Tuning a helical minibinder against an L7Ae family protein

The starting design is a 74-residue minibinder that lays its second and third helices against a mostly helical face of its target, a 50S ribosomal protein of the L7Ae family from Mesoaciditogaceae. Every structure and binding effect described here is computed rather than measured.

Target: MEDRDASVHGRRVQRFMKEKDEKQILGMLGFAAKTGKIVLGQKALKSYITNFQSDKILIFASDRGESVDSLIKKCKSNNVPFVKLNCDKKTIGKAVGKAEVSAVGIIESTFVSGIKKIIYDDSTGGI

Starting design: NALEEFLAEAEEPAEKVSGSNAEIFLAMIAILLEILEEQEEKDDDDSGYTPEDLEDLFENMLNFLEVVLEEEQQ

This is the structural model for those sequences.
């Protein structure tokens, strides 16, 4: 239950997917940010996690701080999927037009589904 | 115009994309068309998409295609 890190279950998949998959996800975040399809900030993210919408995902930076840990706990409590990227908050920030971003939500169902499929391949270990 | 240039540049790589990535790109197109429709309806109101903003968006969409096709060119 606490072992949702997609990269843990497959060494080969982890190396390959890390660079390309993160690059793809960062590009999708850039598009979502430019089109108003992201959620930023602690207050907005907590509301996003607890709303009744079904297609949700949170994306976390590798150098996340204490505030992000509370968001991860909230995701677990609300059965909201999340992914921890290897890139830092400056890299995510650059992708979405900010200085630094430790956590971001996506409000576009096809993007959420696409990222889940990437994560699912990692998390199942059945690759 | 910029839209026509984007569509011409995207045509070939978009034909090569399949599965989940094709669905993602189609979603990007749908969002783009929604934005353009809103701009026509509101003239140039507070929606605030400048030509530079649209060019950046087109570039992002082309880069998405490049990223997802990187392995298929091998």
């Amino acid at each position: 239950m606490e072992d949702r890190d997609a990269s843990v279950h497959g060494r080969r998949v982890q190396r390959f997917m890390k660079e390309k998959d993160e690059k793809q996800i960062l590009g999708m975040l850039g598009f979502a940010a430019k089109t108003g399809k992201i959620v930023l900030g602690q207050k907005a993210l907590k509301s996003y996690i607890t709303n009744f919408q079904s297609d949700k995902i949170l994306i976390f930076a590798s150098d996340r701080g204490e505030s992000v840990d509370s968001l991860i706990k909230k995701c677990k409590s609300n059965n909201v999927p999340f992914v921890k990227l290897n890139c830092d908050k400056k890299t995510i920030g650059k992708a979405v037009g900010k200085a630094e971003v430790s956590a971001v939500g996506i409000i576009e169902s096809t993007f959420v589904s696409g990222i889940k499929k990437i994560i699912y391949d990692d998390s199942t270990g059945g690759i | 115009n910029a839209l026509e240039e984007f569509l011409a540049e995207a045509e070939e790589p978009a034909e090569k994309v399949s599965g989940s990535n094709a669905e993602i790109f189609l979603a990007m197109i749908a969002i783009l068309l929604e934005i353009l429709e809103e701009q026509e309806e509101k003239d140039d109101d507070d929606s605030g998409y400048t030509p530079e903003d649209l060019e950046d968006l087109f570039e992002n969409m082309l880069n998405f295609l490049e990223v997802v096709l990187e392995e298929e060119q091998q």

The binder's Met28, Ile31, Leu57, Asn60 and Met61 gather around the target's Phe31. Nearby, binder Ile24 and Ala27 cover a patch formed by target Met28, Thr110, Phe111 and Gly114, while the far end of helix 3 runs past target Lys20, Lys23 and Gln24. Mutations always refer to the binder.

If Ser20→Met goes into the binder, is the complex more or less stable? Much less stable, by prediction. Ser20, on helix 2, only grazes target Gly114 and Lys117, and the mutant has no reliable docked structure. There may be too little room at this edge for a long side chain.

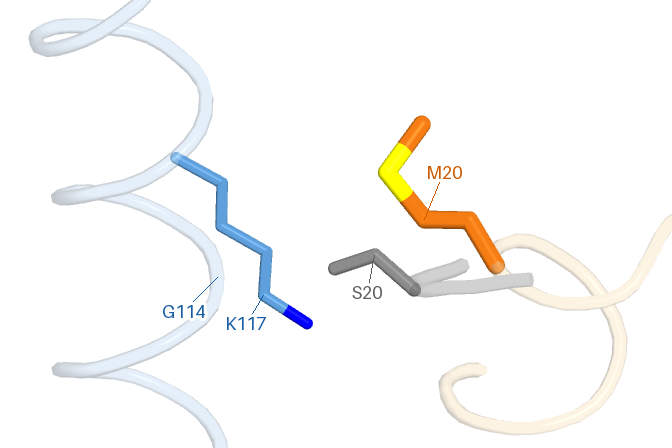
Ser20→Met on the earlier pose, with the old side chain gray, the new one orange, and target Gly114 and Lys117 blue. Here and below, any dashes link polar atoms that lie close in one sampled model; the description keeps to bonds found in a majority of the models.

Does the mutant with Tyr49→His, Leu57→Phe, Phe64→Met and Glu71→Leu lose affinity? Yes, predicted affinity falls far below that of the start. The binder's loop residue Tyr49 originally hydrogen-bonds to the backbone of target Lys34, and its Phe64 lies against target Gln24 and Met28. Both contacts could suffer, but the mutant cannot be placed with confidence, and no single mutation can be blamed.

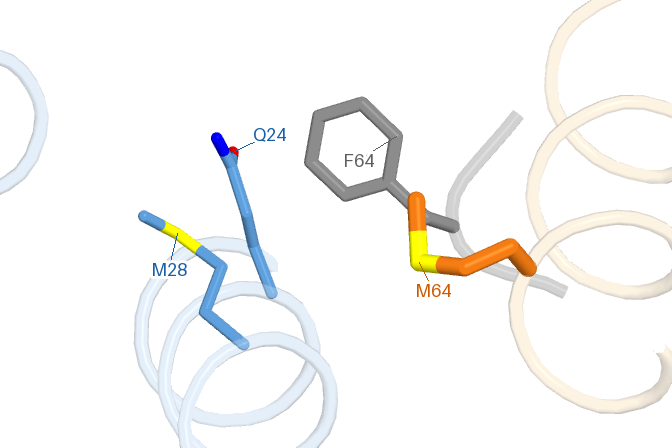
Phe64→Met on the earlier pose, beside target Gln24 and Met28.

Are Asn21→His, Ile24→Leu, Ala27→Pro and Glu71→Lys likely to strengthen binding? No, they are predicted to weaken it greatly, and no convincing complex emerges. Proline could distort helix 2 where it meets target Thr110, and the new lysine would bring a positive charge toward target Lys20.

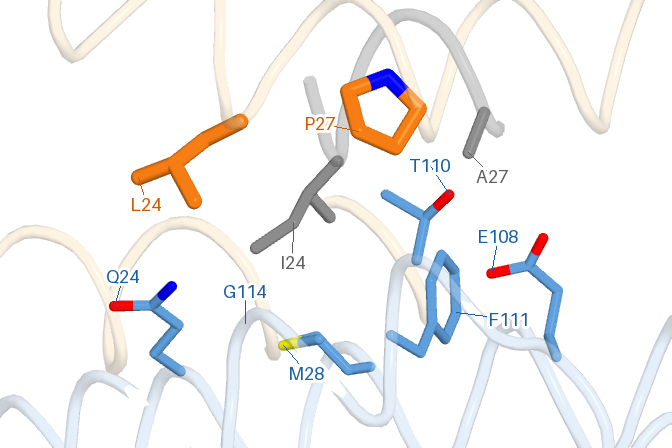
Ala27→Pro and Ile24→Leu on the earlier pose, near target Met28, Thr110, Phe111 and Gly114.

Up, down or flat: how do Asn21→Pro, Ile31→Thr, Tyr49→Phe and Phe64→Leu affect binding? Far down, in the prediction. This mutant removes the groups that hydrogen-bond to target Gln24 and the Lys34 backbone, and puts a smaller, more polar residue beside target Phe31. Its placement is uncertain, so these are only plausible causes.

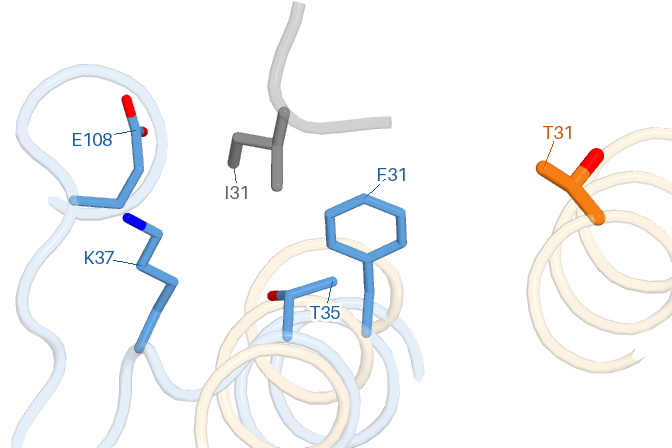
Ile31→Thr on the earlier pose, with target Phe31, Thr35, Lys37 and Glu108.

Do Ile35→Asp, Leu57→Phe, Met61→Phe and Val67→Ala compromise binding? Yes, predicted binding is badly compromised, with no dependable fit. Two new rings may crowd target Phe31, while aspartate puts a charge where isoleucine rests on target Thr35.

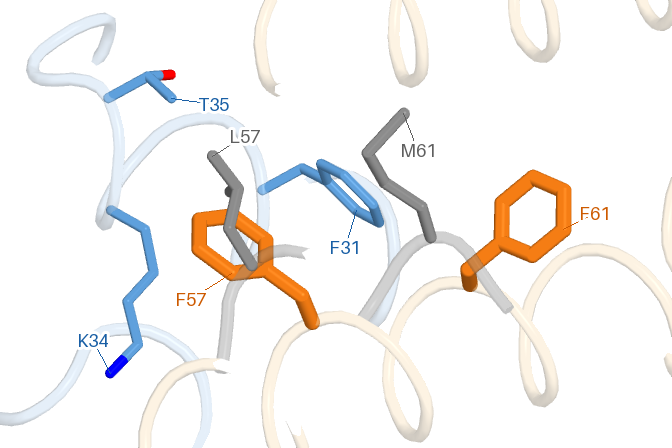
Leu57→Phe and Met61→Phe, with target Phe31, Lys34 and Thr35.

What do Asn21→His, Leu57→Met, Phe64→Asp and Val67→Leu do to affinity? They lower computed affinity sharply and leave the binding mode unresolved. One suspect is the aspartate, which replaces a ring lying on target Gln24 and Met28 with a charge that is costly to bury.

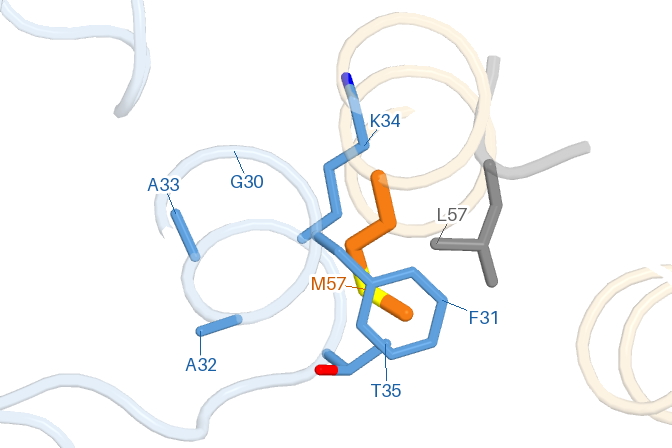
Leu57→Met on the earlier pose, beside the target stretch from Gly30 to Thr35.

With Leu57→Ala, Val67→Ala, Glu70→Arg and Glu71→Asp, is the complex more or less stable? It is predicted to be far less stable. No trustworthy structure shows why, but the alanines probably give up packing, at position 57 against target Phe31, Lys34 and Thr35, and at 67 against target Lys23 and Gln24.

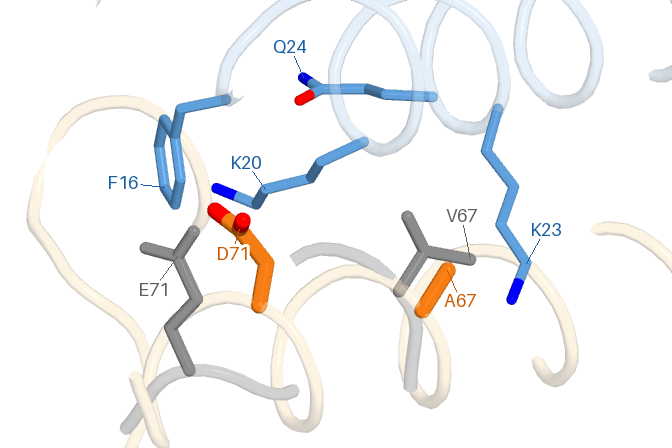
Glu71→Asp and Val67→Ala on the earlier pose, with target Phe16, Lys20, Lys23 and Gln24.

Does the Val67→Leu mutant lose affinity? Yes, the predicted loss is large. Valine sits against target Lys23 and Gln24, whereas the mutant binder shifts and its leucine merely brushes target Ser113, Gly114 and Lys117. Binder Asn60 also loses its hydrogen bond to the backbone of target Gly27 and its contact with target Phe31. In this setting, the extra bulk seems hard to accommodate.

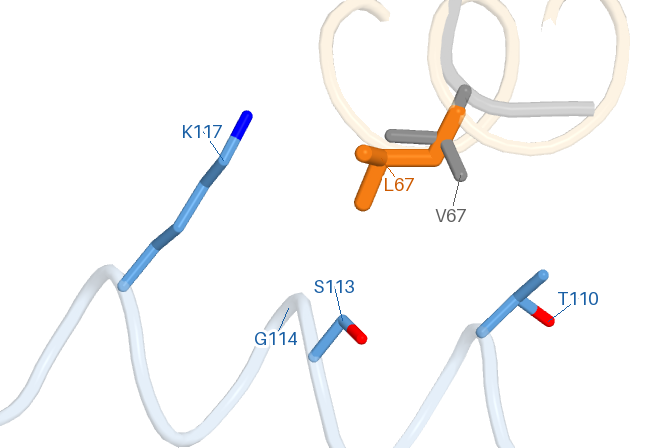
Val67→Leu, with the old binder laid onto the new pose, near target Thr110, Ser113, Gly114 and Lys117.

Are Leu57→Ile, Asn60→Asp, Val67→Leu and Glu71→Ile likely to strengthen binding? Yes, predicted binding improves on the start. Binder Asp60 stays against target Phe31 and trades the hydrogen bond to target Gly27 for a salt bridge with target Lys34. The other three keep their predecessors' partners: Ile57 meets target Phe31, Lys34 and Thr35, Leu67 meets target Lys23 and Gln24, and Ile71 meets target Lys20. The salt bridge is an appealing explanation, though no mutant isolates it, and the effect of Val67→Leu apparently depends on its company. All four mutations carry forward as the best design so far.

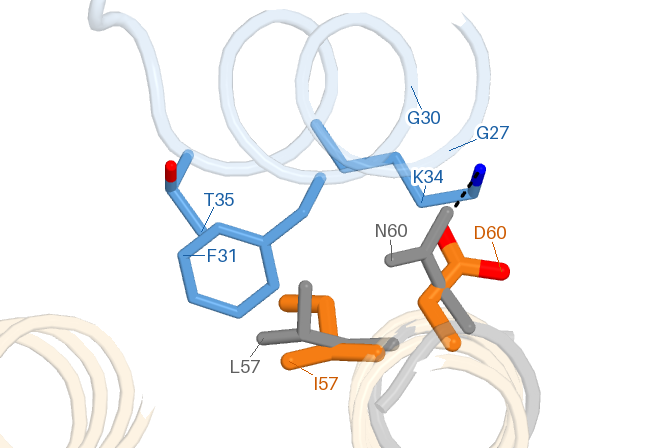
Leu57→Ile and Asn60→Asp, with target Gly27, Gly30, Phe31, Lys34 and Thr35.

Up, down or flat: how do Ala27→Val, Glu34→Asp, Tyr49→Leu and Ile57→Met affect binding? Down, by prediction, from the best design so far. Valine adds a contact with target Glu108, but binder positions 34 and 49 no longer touch the target steadily, which costs the hydrogen bond to the target's Lys34 backbone. Binder Met57 misses target Phe31, and binder Ile24 leaves target Gly114. These losses seem to outweigh the gain.

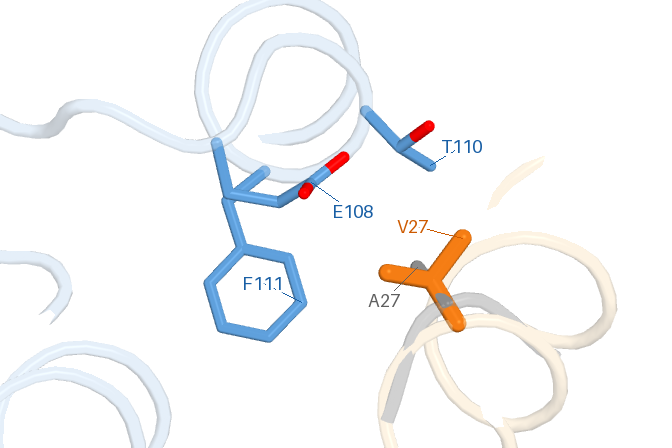
Ala27→Val, with target Glu108, Thr110 and Phe111.

Does Val68→Ser compromise binding? It does not; it strengthens predicted binding. Valine simply leans on target Gln24, while serine hydrogen-bonds to it, a natural pairing of hydroxyl and polar residue. Binder Leu67 also gains contact with target Lys20, and binder Ile71 with target Gln24, perhaps because the smaller side chain lets helix 3 settle closer. This mutant becomes the best design so far.

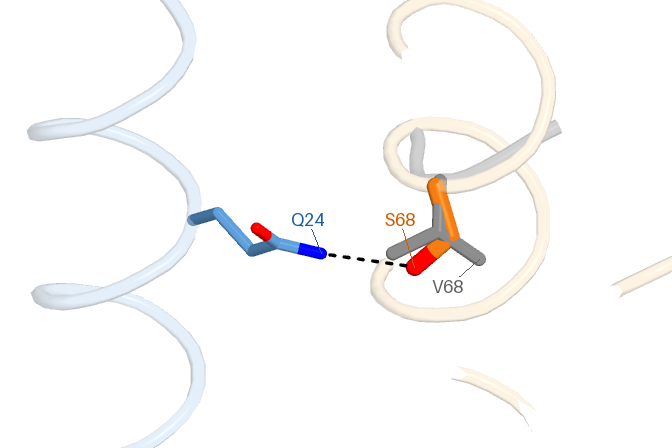
Val68→Ser, beside target Gln24.

What does Asp56→Gln do to affinity? It leaves predicted affinity about unchanged. Both side chains lie against target Lys34 from helix 3, which suggests that a negative charge is not essential here. The design keeps Asp56.

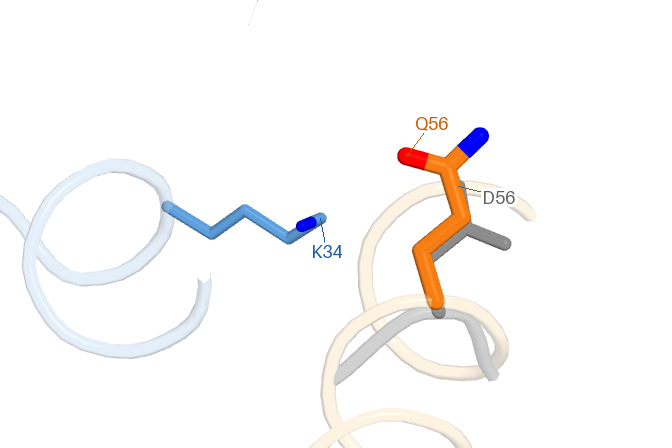
Asp56→Gln, beside target Lys34.

If Met28→Phe goes into the binder, is the complex more or less stable? Much less stable, as modelled, and without a credible docking. The binder's methionine fits against target Phe31 and Phe111, where a flexible chain can probably adopt a shape that a rigid ring cannot.

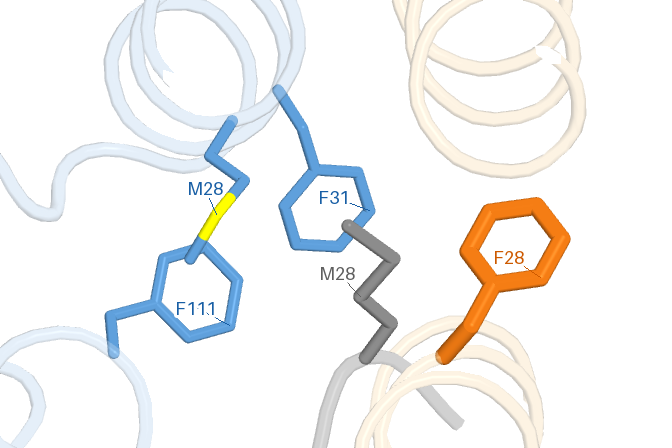
Binder Met28→Phe on the earlier pose, with the target's Met28, Phe31 and Phe111.

Does the mutant with Tyr49→Trp, Asp60→Asn, Ser68→Phe and Glu70→Asp lose affinity? Yes, predicted affinity drops steeply. In the best design so far, Asp60 and Glu70 form salt bridges with target Lys34 and Lys20 respectively, and Ser68 hydrogen-bonds to target Gln24. The mutations neutralize the first, shorten the second and strip the hydroxyl from the third. Any of this could matter, as could the bulkier loop residue, but the new contacts cannot be established.

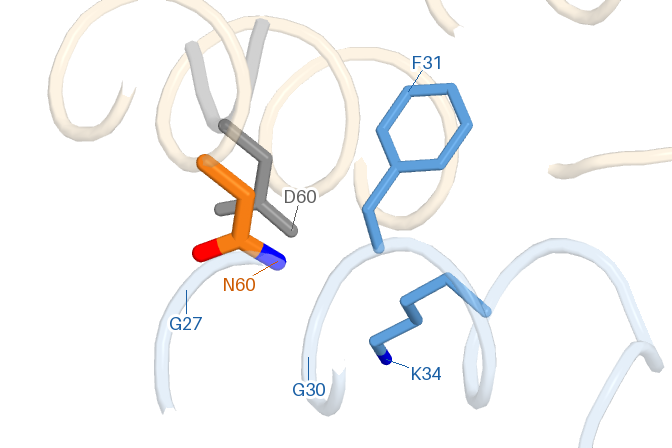
Asp60→Asn, with target Gly27, Gly30, Phe31 and Lys34.

Are Ile31→Asp, Asp56→Ser, Ile57→Met and Glu70→Thr likely to strengthen binding? No, they are expected to weaken it. Binder Asp31 loses contact with target Lys37 and sits near the like charge of target Glu108. Binder Met57 loses target Thr35, Thr70 touches target Lys20 without a salt bridge, and binder Ile24 parts from target Gly114. A new hydrogen bond from Ser56 to target Lys34 apparently does not compensate.

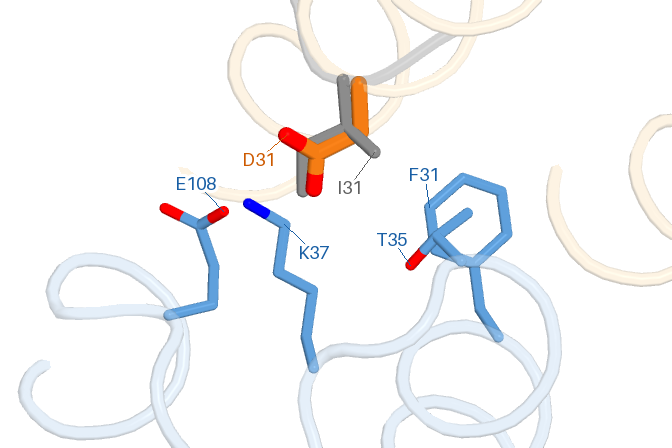
Ile31→Asp, with target Phe31, Thr35, Lys37 and Glu108.

Up, down or flat: how do Met28→Ile, Ile31→Ala, Phe64→Val and Ile71→Leu affect binding? Predicted binding goes far down, and no clear bound arrangement remains. Alanine and valine probably leave gaps over target Phe31 and Met28, and branched isoleucine may not follow methionine's path beside target Phe111.

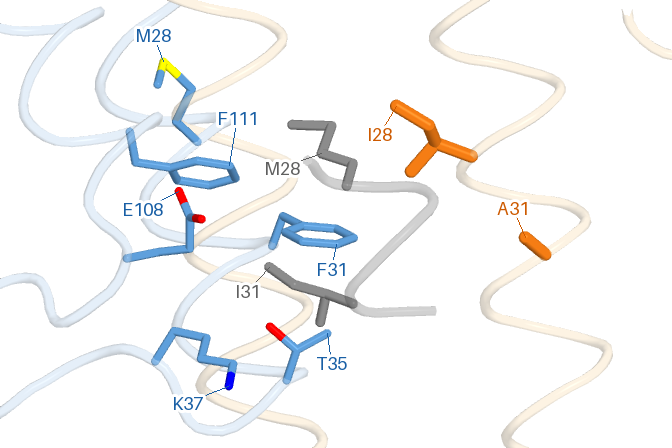
Ile31→Ala and Met28→Ile on the earlier pose, near target Met28, Phe31, Thr35 and Phe111.

Does Asp56→Leu compromise binding? Yes, severely, according to the prediction. Aspartate rests on target Lys34, but the mutant yields no reliable contacts to explain the drop. Since glutamine is tolerated, this position may need polarity more than charge.

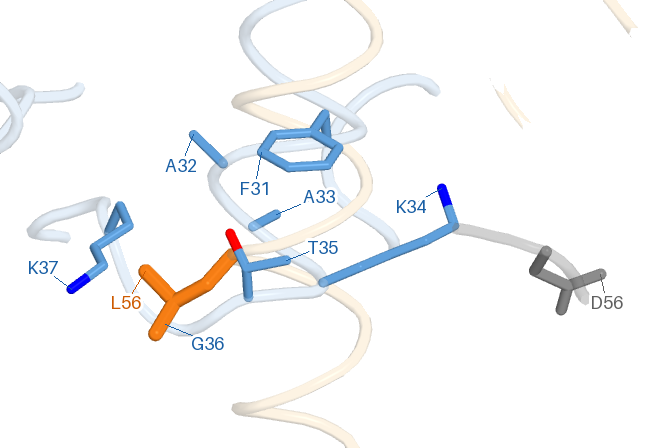
Asp56→Leu on the earlier pose, beside the target stretch from Phe31 to Lys37.

The best design overall carries Leu57→Ile, Asn60→Asp, Val67→Leu, Val68→Ser and Glu71→Ile. It is predicted to bind far better than the start, with a confidently modelled interface.

Final design: NALEEFLAEAEEPAEKVSGSNAEIFLAMIAILLEILEEQEEKDDDDSGYTPEDLEDIFEDMLNFLELSLEIEQQ

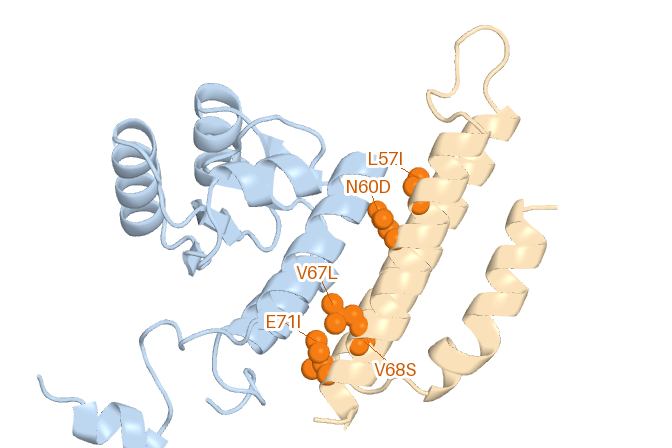
The whole final complex, with the target pale blue, the binder pale orange and side chains that differ from the start as orange spheres.

What does this target want from a binder? The predictions favor a closely fitted hydrophobic surface over target Phe31, Met28 and Phe111, supplied by binder Ile24, Ala27, Met28, Ile31, Ile57, Met61 and Phe64. Around it, they favor polar partners: Asp60 and Glu70 for target Lys34 and Lys20, Asn21 and a small Ser68 for target Gln24, and Tyr49 for the target's Lys34 backbone. Binder position 56 accepts aspartate or glutamine, while aliphatic Leu67 and Ile71 lie along target Lys20 and Gln24. Of the retained mutations, only Val68→Ser shows a predicted benefit on its own.

The predictions argue against methionine at binder position 20, phenylalanine at 28, leucine at 56, and leucine at 67 as a lone change to the start. Less directly, since these changes come in groups, they also disfavor prolines in helix 2, smaller or charged residues in the hydrophobic patch, and an acidic side chain near target Glu108.